The target was a conjugal transfer protein from Enterococcaceae.

Target sequence: MVIIKNPTISSIPTKSKYKPKVSDSDDTVDAKTTEEIDSFLKRFFKLYPKTNEKKLSYYVTNRALKPINKEYQFLELTSSNYSIKNNQIITQISVKYLDPLTKTIQISEFNLVLQKFKNWIIVK

Starting antibody Fv, numbered sequentially along each chain: VH: EVQLEESGPELVKPGASVKISCKASGYTSTAVIANWLRQKPGQGLEWIGWVLDDKTFYNEKFKDKATLTADTSSSIVYMHLSSLTSDDNAVYFCTRPNYLGAMLYWGEGTLLTVSS VL: DILMTQTPLSLPVSLGDQASISCRSSQSLVDDFGNNYLEWYLQKPGQSPTLLIYKASTRASGVPDRFSGSGSGTDFTLKISRVEAEDLGVYYCFQSYEDPSTFGAGTKLEVK

Computed backbone of the complex, before any changes:
Amino acid sequence: MVIIKNPTISSIPTKSKYKPKVSDSDDTVDAKTTEEIDSFLKRFFKLYPKTNEKKLSYYVTNRALKPINKEYQFLELTSSNYSIKNNQIITQISVKYLDPLTKTIQISEFNLVLQKFKNWIIVK
Amino acid sequence: EVQLEESGPELVKPGASVKISCKASGYTSTAVIANWLRQKPGQGLEWIGWVLDDKTFYNEKFKDKATLTADTSSSIVYMHLSSLTSDDNAVYFCTRPNYLGAMLYWGEGTLLTVSS
Amino acid sequence: DILMTQTPLSLPVSLGDQASISCRSSQSLVDDFGNNYLEWYLQKPGQSPTLLIYKASTRASGVPDRFSGSGSGTDFTLKISRVEAEDLGVYYCFQSYEDPSTFGAGTKLEVK
Repeated sequence: MVIIKNPTISSIPTKSKYKPKVSDSDDTVDAKTTEEIDSFLKRFFKLYPKTNEKKLSYYVTNRALKPINKEYQFLELTSSNYSIKNNQIITQISVKYLDPLTKTIQISEFNLVLQKFKNWIIVK
Repeated sequence: EVQLEESGPELVKPGASVKISCKASGYTSTAVIANWLRQKPGQGLEWIGWVLDDKTFYNEKFKDKATLTADTSSSIVYMHLSSLTSDDNAVYFCTRPNYLGAMLYWGEGTLLTVSS
Repeated sequence: DILMTQTPLSLPVSLGDQASISCRSSQSLVDDFGNNYLEWYLQKPGQSPTLLIYKASTRASGVPDRFSGSGSGTDFTLKISRVEAEDLGVYYCFQSYEDPSTFGAGTKLEVK
């Protein structure tokens, strides 16, 4: 249930490159599906800081995430762990943003649940 | 063990409406997602549409015939069929998807007979 | 709408034979990542359909390895290496690439 509520702020530049994770899970996600999820999450987190509730509803159900109305610039996904459970994909990721007002790096951690039904959807 | 329980057979008169239900037990997903399909006697499968919580999409063929809804608190989905004729005689299936949207779980089907 | 064409429509076999069923789509079913949104379903007499294969080649849980799916883009094949009595019924291919999703007409696998 725990869904991202507060972006984590870091003033220290992170050096971690995003690395697709197909490892320690009993139910691992294959490489092609991992690429789909990575692409979806990159597009989503690019729009997420500035989106409104109507646009957000195209990507998110059950109000799993709320608009945050920030001027953050998406930089990268810095880590990810995907696993299959109960017909869904359990997702743990870190998102790297630039706050252009403070010129600082913001690293936000998200615990999401995804399911693909025609398109990828954040269901929790 | 996942089971989809559809409501039982329906025998109705022309012009009537029917509401078919499909309840999932053992299926876990934080969203209620289902497909509905039709199979006329001796014929193949036809896709009617899907429901995802409060969102729907309909095959154009069924747009004026079917209305899909979901009760997210109970994990029940419904299909309302209106203005029934003998052309609507069929078995109607509900399905729930796996993580990639494939129809992994199927109801036993609801036989609809429109007579007289 | 994507048209799904199955061949043959009827496939009589002896038990133990290999069976091969073709499905052709009017449009490509492969996405930018190489995933094909083509599924195979089996409907045994008097029963609901069951999922055999998704993503063109991934067997669903519990499906015997004598079933294999192959193909990409517009041309797909389902093979059964040694047909058993429990395999008899109607096989449908199905695309979930775009709405409206569509089925092939079905292939009836039956004993000679």

All structures and binding changes described here were computed predictions, not measurements.

## Candidate 1

This candidate combined heavy-chain A31Y, L52W and N98T with light-chain F33Y. The original residues touched the target's Val123, its Thr61/Phe117/Ile121 patch, Gln115, and Glu35/Glu36/Ser39, respectively.

Grafting these changes onto the starting design, the initial reference, greatly loosened its predicted grip. No reliable bound arrangement emerged. The larger aromatics may have crowded the interface, but no single change could be blamed.

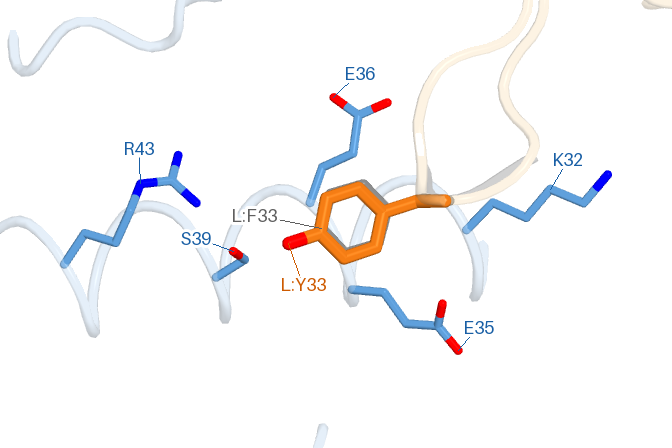
Light-chain F33Y is overlaid on the reference pose near target Glu35, Glu36 and Ser39, with the old side chain gray, the new orange and the target blue. Throughout, dashed lines are the polar contacts of just the one model drawn; a bond that most other predictions lack is treated as absent in the text.

## Candidate 2

Heavy-chain S29L replaced a serine that hydrogen-bonded to target Gln88 and Gln115.

The substitution sharply reduced predicted affinity, and the binder's placement became uncertain. A bulky, branched side chain may have fitted poorly beside these polar residues.

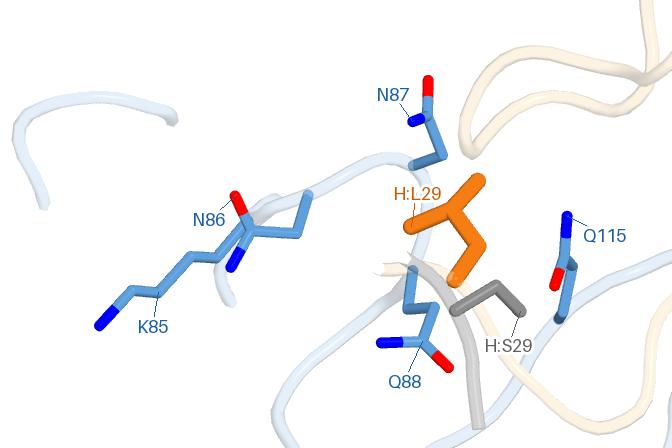
Heavy-chain S29L is overlaid on the reference pose near target Gln88 and Gln115.

## Candidate 3

Heavy-chain T30S and L52M accompanied light-chain Y37Q and D99Y. Heavy-chain Thr30 hydrogen-bonded to target Asn62, Gln88 and Val123, while Leu52 covered target Thr61, Phe117 and Ile121. Light-chain Tyr37 hydrogen-bonded to target Glu36 and Lys116, and Asp99 formed a salt bridge with target Lys118.

Under these changes, predicted affinity moved upward, and this became the reference. Heavy-chain Ser30 kept a backbone bond to target Gln88 and lay against Val113 and Lys124, while Met52 preserved the leucine's packing. Both light-chain changes gave up polar bonds, so the contacts did not readily explain the gain.

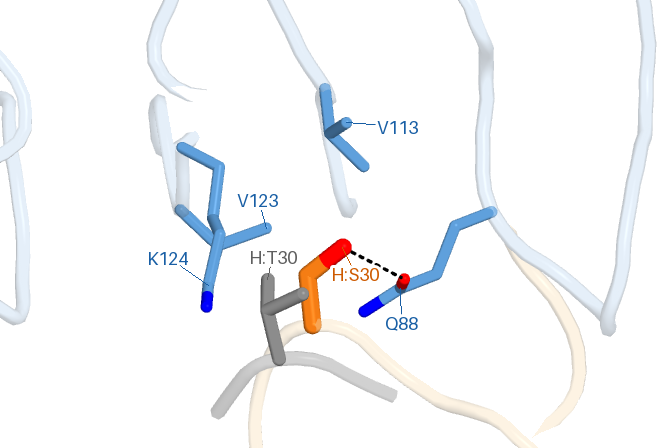
Heavy-chain T30S is shown with target Gln88, Val113, Val123 and Lys124.

## Candidate 4

Next came heavy-chain W50R and Y99W with light-chain F33L and S96M. Heavy-chain Trp50 rested on target Phe117, and Tyr99 on the target's Ile84, Asn87, Gln88 and Ile89. Light-chain Phe33 touched target Glu36 and Ser39, while Ser96 grazed target Lys118.

In the prediction, this set seemed to hurt binding badly. Heavy-chain Trp99 additionally reached target Thr33 and Trp120, but neighboring Leu100 lost its own contact with Trp120. Heavy-chain Arg50 put a charge against target Phe117. Either shift could have disturbed the hydrophobic packing.

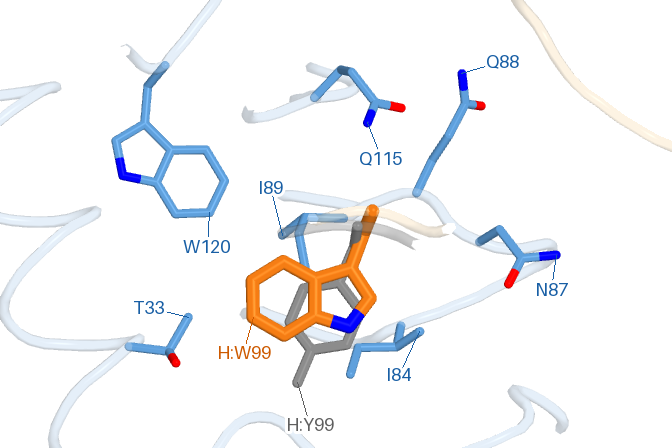
Heavy-chain Y99W is shown with target Ile84, Asn87, Ile89 and Trp120.

## Candidate 5

Heavy-chain M52D joined light-chain F33Y and Y99D. The old residues lay against the target's Thr61/Phe117/Ile121 patch, Glu36/Ser39, and Lys118, respectively.

Carrying these changes, the modelled complex appeared less stable than the reference. Light-chain Tyr33 hydrogen-bonded to target Arg43, and Asp99 regained its salt bridge, but heavy-chain Asp52 only brushed target Thr61. Losing nonpolar cover over that patch plausibly outweighed the new bonds.

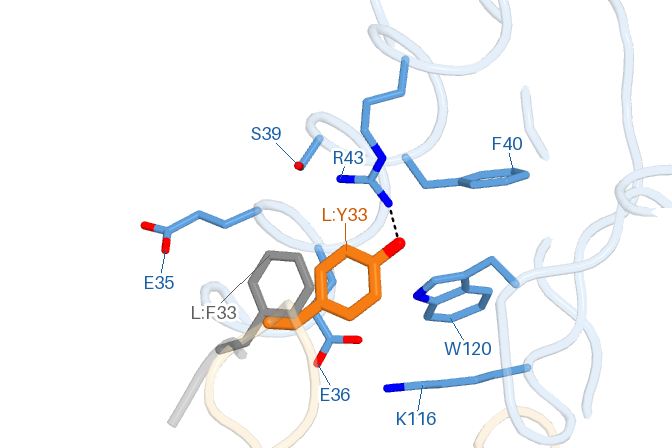
Light-chain F33Y is shown with target Glu36, Arg43 and Trp120.

## Candidate 6

Heavy-chain S29P removed a serine that, in the reference, hydrogen-bonded to target Gln88.

Its computed effect on binding was favorable, and it was carried forward. The proline made little contact itself, but heavy-chain Ala31 gained a backbone bond to target Gln88, Tyr27 settled against target Asn86, and light-chain Phe33 reached target Trp120. Proline restricts backbone motion and may have held the first heavy-chain loop in a suitable shape.

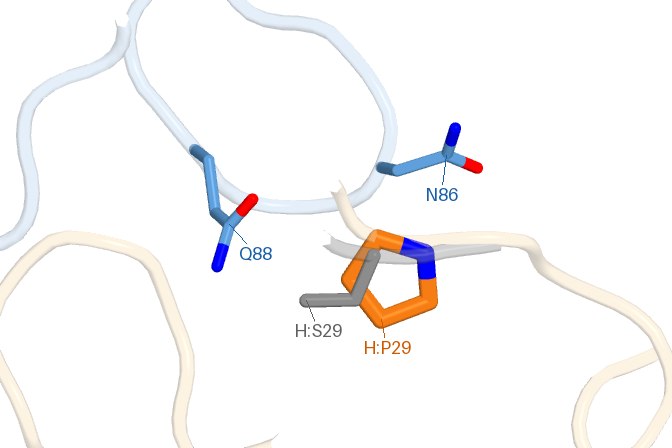
Heavy-chain S29P is shown with target Asn86 and Gln88.

## Candidate 7

Heavy-chain Y27Q, S30M and L100S altered residues touching the target's Asn86, Gln88/Val113/Lys124, and Lys116/Trp120, respectively.

Adding them to the reference loosened its predicted grip. Heavy-chain Gln27 scarcely reached target Asn86, Met30 lost target Val113, and Ser100 lost target Trp120. Thinner packing at all three sites was a likely cause.

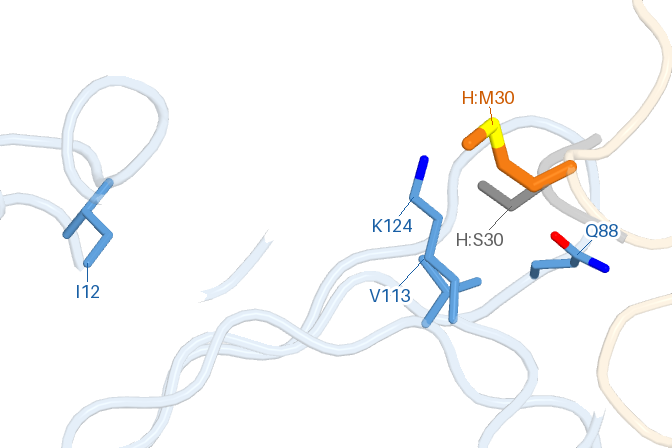
Heavy-chain S30M is shown with target Gln88, Val113 and Lys124.

## Candidate 8

Heavy-chain D53Q and L104V came with light-chain Y99D. Heavy-chain Asp53 hydrogen-bonded to target Asn62, Leu104 skimmed target Asn87, and light-chain Tyr99 leaned on target Lys118.

These substitutions enhanced predicted affinity and gave a new reference. Heavy-chain Gln53 still touched target Asn62 without the hydrogen bond, and Val104 remained marginal. Light-chain Asp99 restored the salt bridge to target Lys118. That pairing may have helped, although it was never isolated and had not rescued candidate 5.

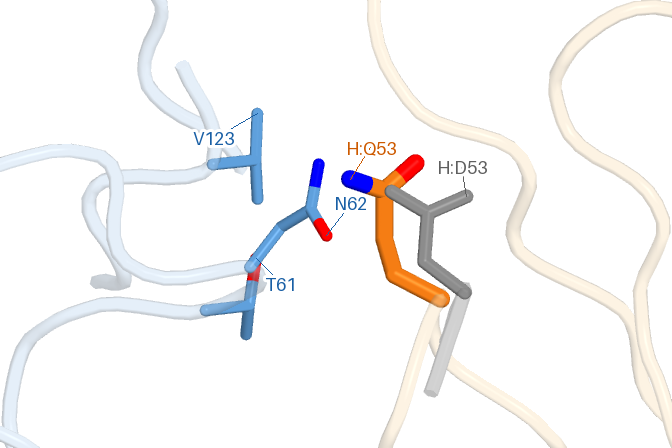
Heavy-chain D53Q is shown with target Thr61, Asn62 and Val123.

## Candidate 9

Heavy-chain P29S put serine back in place of a proline that only grazed target Asn86 and Gln88.

Under this change, predicted affinity moved downward. The serine did not recover its earlier hydrogen bonds, and heavy-chain Ser30 lost its hold on target Gln88 and Val113. This supported the idea that proline worked by positioning its neighbors.

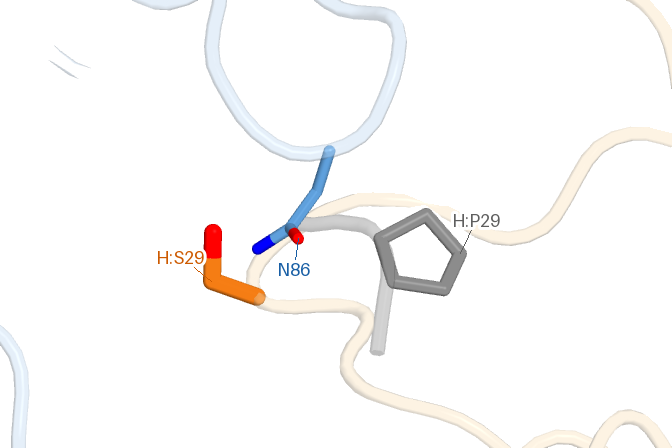
Heavy-chain P29S is shown beside target Asn86, with the reference binder overlaid on the new pose.

## Candidate 10

This candidate carried heavy-chain P29M, K55L and Y105D. Heavy-chain Pro29 made little contact, Lys55 hydrogen-bonded to the target backbone at Ser57 and Val60, and Tyr105 bonded to target Asn87.

The combination seemed to hurt modelled binding. Heavy-chain Leu55 touched target Thr61 but had no side-chain donor, Asp105 hardly reached target Asn87, and Met29 only brushed target Gln88. The lost bonds and a more flexible loop could each have contributed.

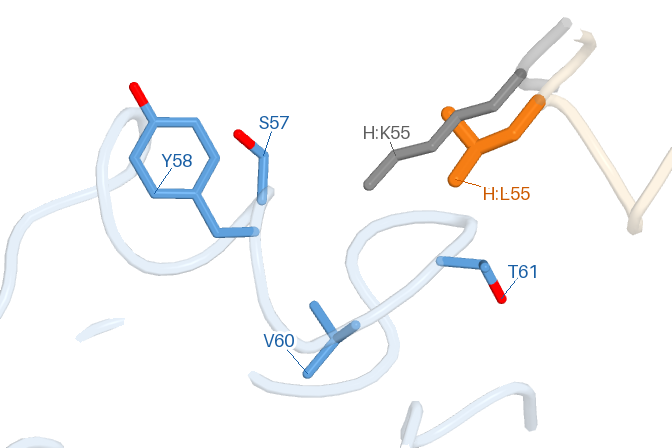
Heavy-chain K55L is shown with target Ser57, Val60 and Thr61.

## Candidate 11

Heavy-chain L100T replaced a leucine nestled against target Lys116 and Trp120.

With this change, the predicted complex appeared far less stable than the reference. The threonine lost target Trp120 and barely met Lys116, while heavy-chain Met52 slipped off target Phe117. Together with the serine in candidate 7, this suggested that short polar side chains could not fill this site.

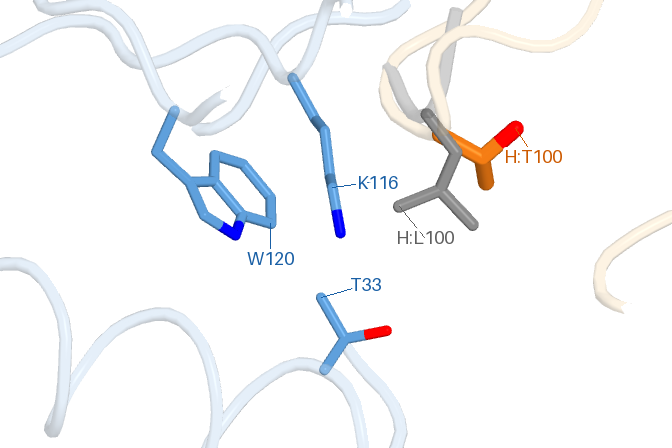
Heavy-chain L100T is shown with target Thr33, Lys116 and Trp120.

## Candidate 12

Light-chain S101V changed a serine that hydrogen-bonded to target Lys118.

Its predicted effect on binding was detrimental. Valine hardly touched the lysine, and heavy-chain Leu100 lost contact with target Lys116. The missing hydroxyl probably left target Lys118 short of a polar partner.

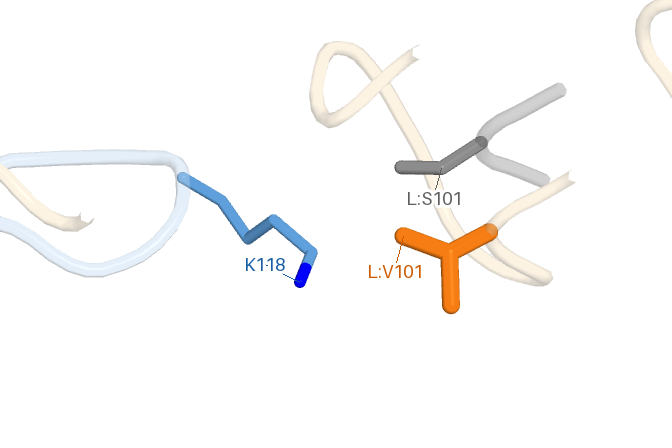
Light-chain S101V is shown with target Lys118.

## Candidate 13

Heavy-chain T28I and S30W joined light-chain F33L and N35F. Heavy-chain Thr28 and Ser30 made backbone bonds to target Asn86 and Gln88, respectively. Light-chain Phe33 touched target Glu36 and Trp120, and Asn35 hydrogen-bonded to that glutamate.

Grafting these onto the reference weakened its computed grip. Heavy-chain Trp30 added contacts, but Ile28 lost its backbone bond. Light-chain Leu33 no longer reached target Trp120, and Phe35 could not hydrogen-bond to target Glu36. Added hydrophobic bulk apparently did not make up for these losses.

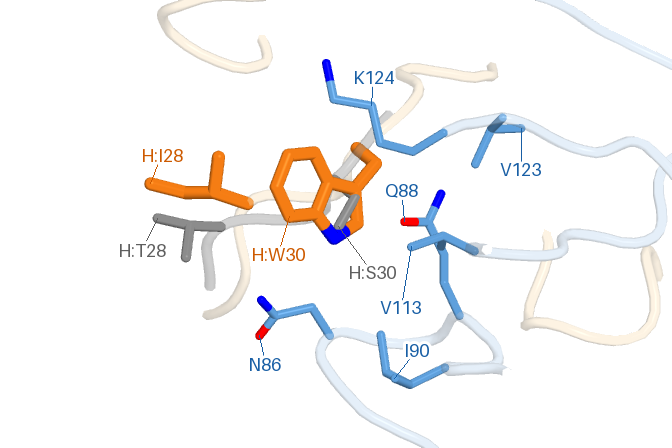
Heavy-chain S30W and T28I are shown with target Asn86, Gln88, Val113 and Lys124.

## Candidate 14

Heavy-chain P29A accompanied light-chain F33Y, Y97L and S101D. Heavy-chain Pro29 sat lightly by target Asn86 and Gln88, and light-chain Phe33 lay against target Glu36 and Trp120. Light-chain Tyr97 grazed target Lys118, to which Ser101 hydrogen-bonded.

These substitutions reduced predicted affinity. Light-chain Tyr33 bonded to target Arg43 and Asp101 paired with target Lys118, while Leu97 had no consistent contact. Heavy-chain Thr28 and Ala31 lost their backbone bonds, so rearrangement without the proline may have offset the gains.

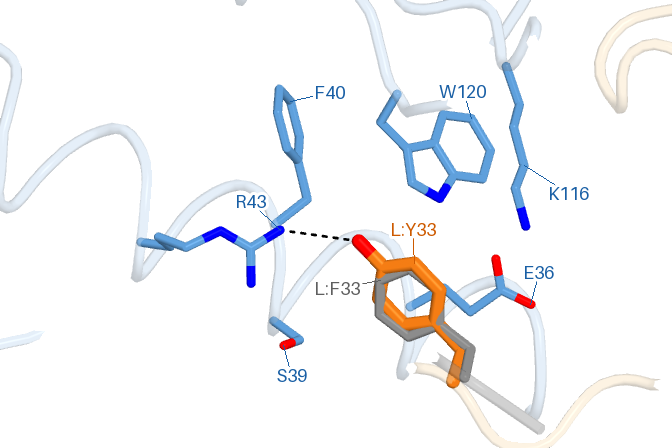
Light-chain F33Y is shown with target Glu36, Arg43 and Trp120.

## Candidate 15

Heavy-chain T28S, N35S, K55R and G101S came together. The old residues bonded to target Asn86, brushed target Phe117, bonded to the target backbone at Ser57 and Val60, and paired backbones with target Lys116, respectively.

Under these changes, predicted affinity fell steeply. Most of their contacts survived, though heavy-chain Arg55 lost the bond to target Val60 and Ser101 now pressed on target Phe117. Replacing glycine may have strained the loop, but the contacts left the size of the drop unexplained.

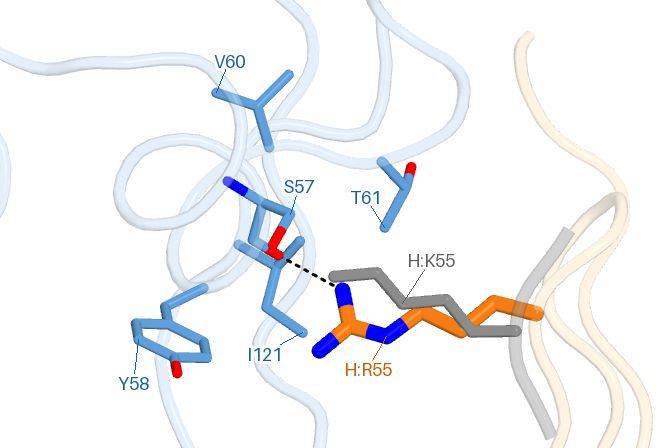
Heavy-chain K55R is shown with target Ser57, Val60 and Thr61.

## What the predictions favored

Candidate 8 was the best overall, with a confidently modelled interface and far better predicted binding than the start. It carried heavy-chain S29P, T30S, L52M, D53Q and L104V, plus light-chain Y37Q.

Final sequence: VH: EVQLEESGPELVKPGASVKISCKASGYTPSAVIANWLRQKPGQGLEWIGWVMQDKTFYNEKFKDKATLTADTSSSIVYMHLSSLTSDDNAVYFCTRPNYLGAMVYWGEGTLLTVSS VL: DILMTQTPLSLPVSLGDQASISCRSSQSLVDDFGNNQLEWYLQKPGQSPTLLIYKASTRASGVPDRFSGSGSGTDFTLKISRVEAEDLGVYYCFQSYEDPSTFGAGTKLEVK

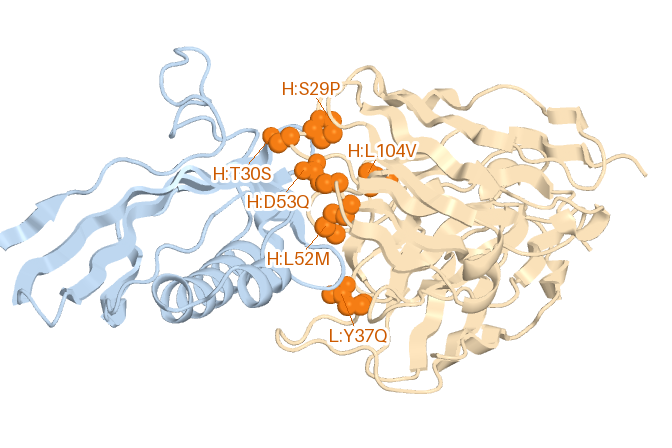
The final complex shows the target in pale blue, the binder in pale orange and the changed side chains as orange spheres.

The predictions favored nonpolar cover for the target's Phe117 and Trp120. Heavy-chain Ile33, Trp50, Met52 and Pro97 surrounded the former, while heavy-chain Leu100 and light-chain Phe33 met the latter. Heavy-chain Asn98, Tyr99 and Gly101 held target Gln115 and Lys116 through backbone bonds, with the tyrosine also resting on target Ile84 and Ile89.

Around this core, the favored design offered polar partners: light-chain Asp99 and Ser101 for target Lys118, Asp31 for target Lys116, Asn35 for target Glu36, and heavy-chain Lys55 for the target backbone at Ser57 and Val60. Heavy-chain position 29 did best with proline, probably by shaping the loop beside target Asn86 and Gln88.

The clearest things to avoid, each tested alone, were leucine or serine in place of that proline's position, threonine at heavy-chain 100, and valine at light-chain 101. Combined changes also suggested caution with charges at heavy-chain 50 and 52, and with replacing heavy-chain Gly101.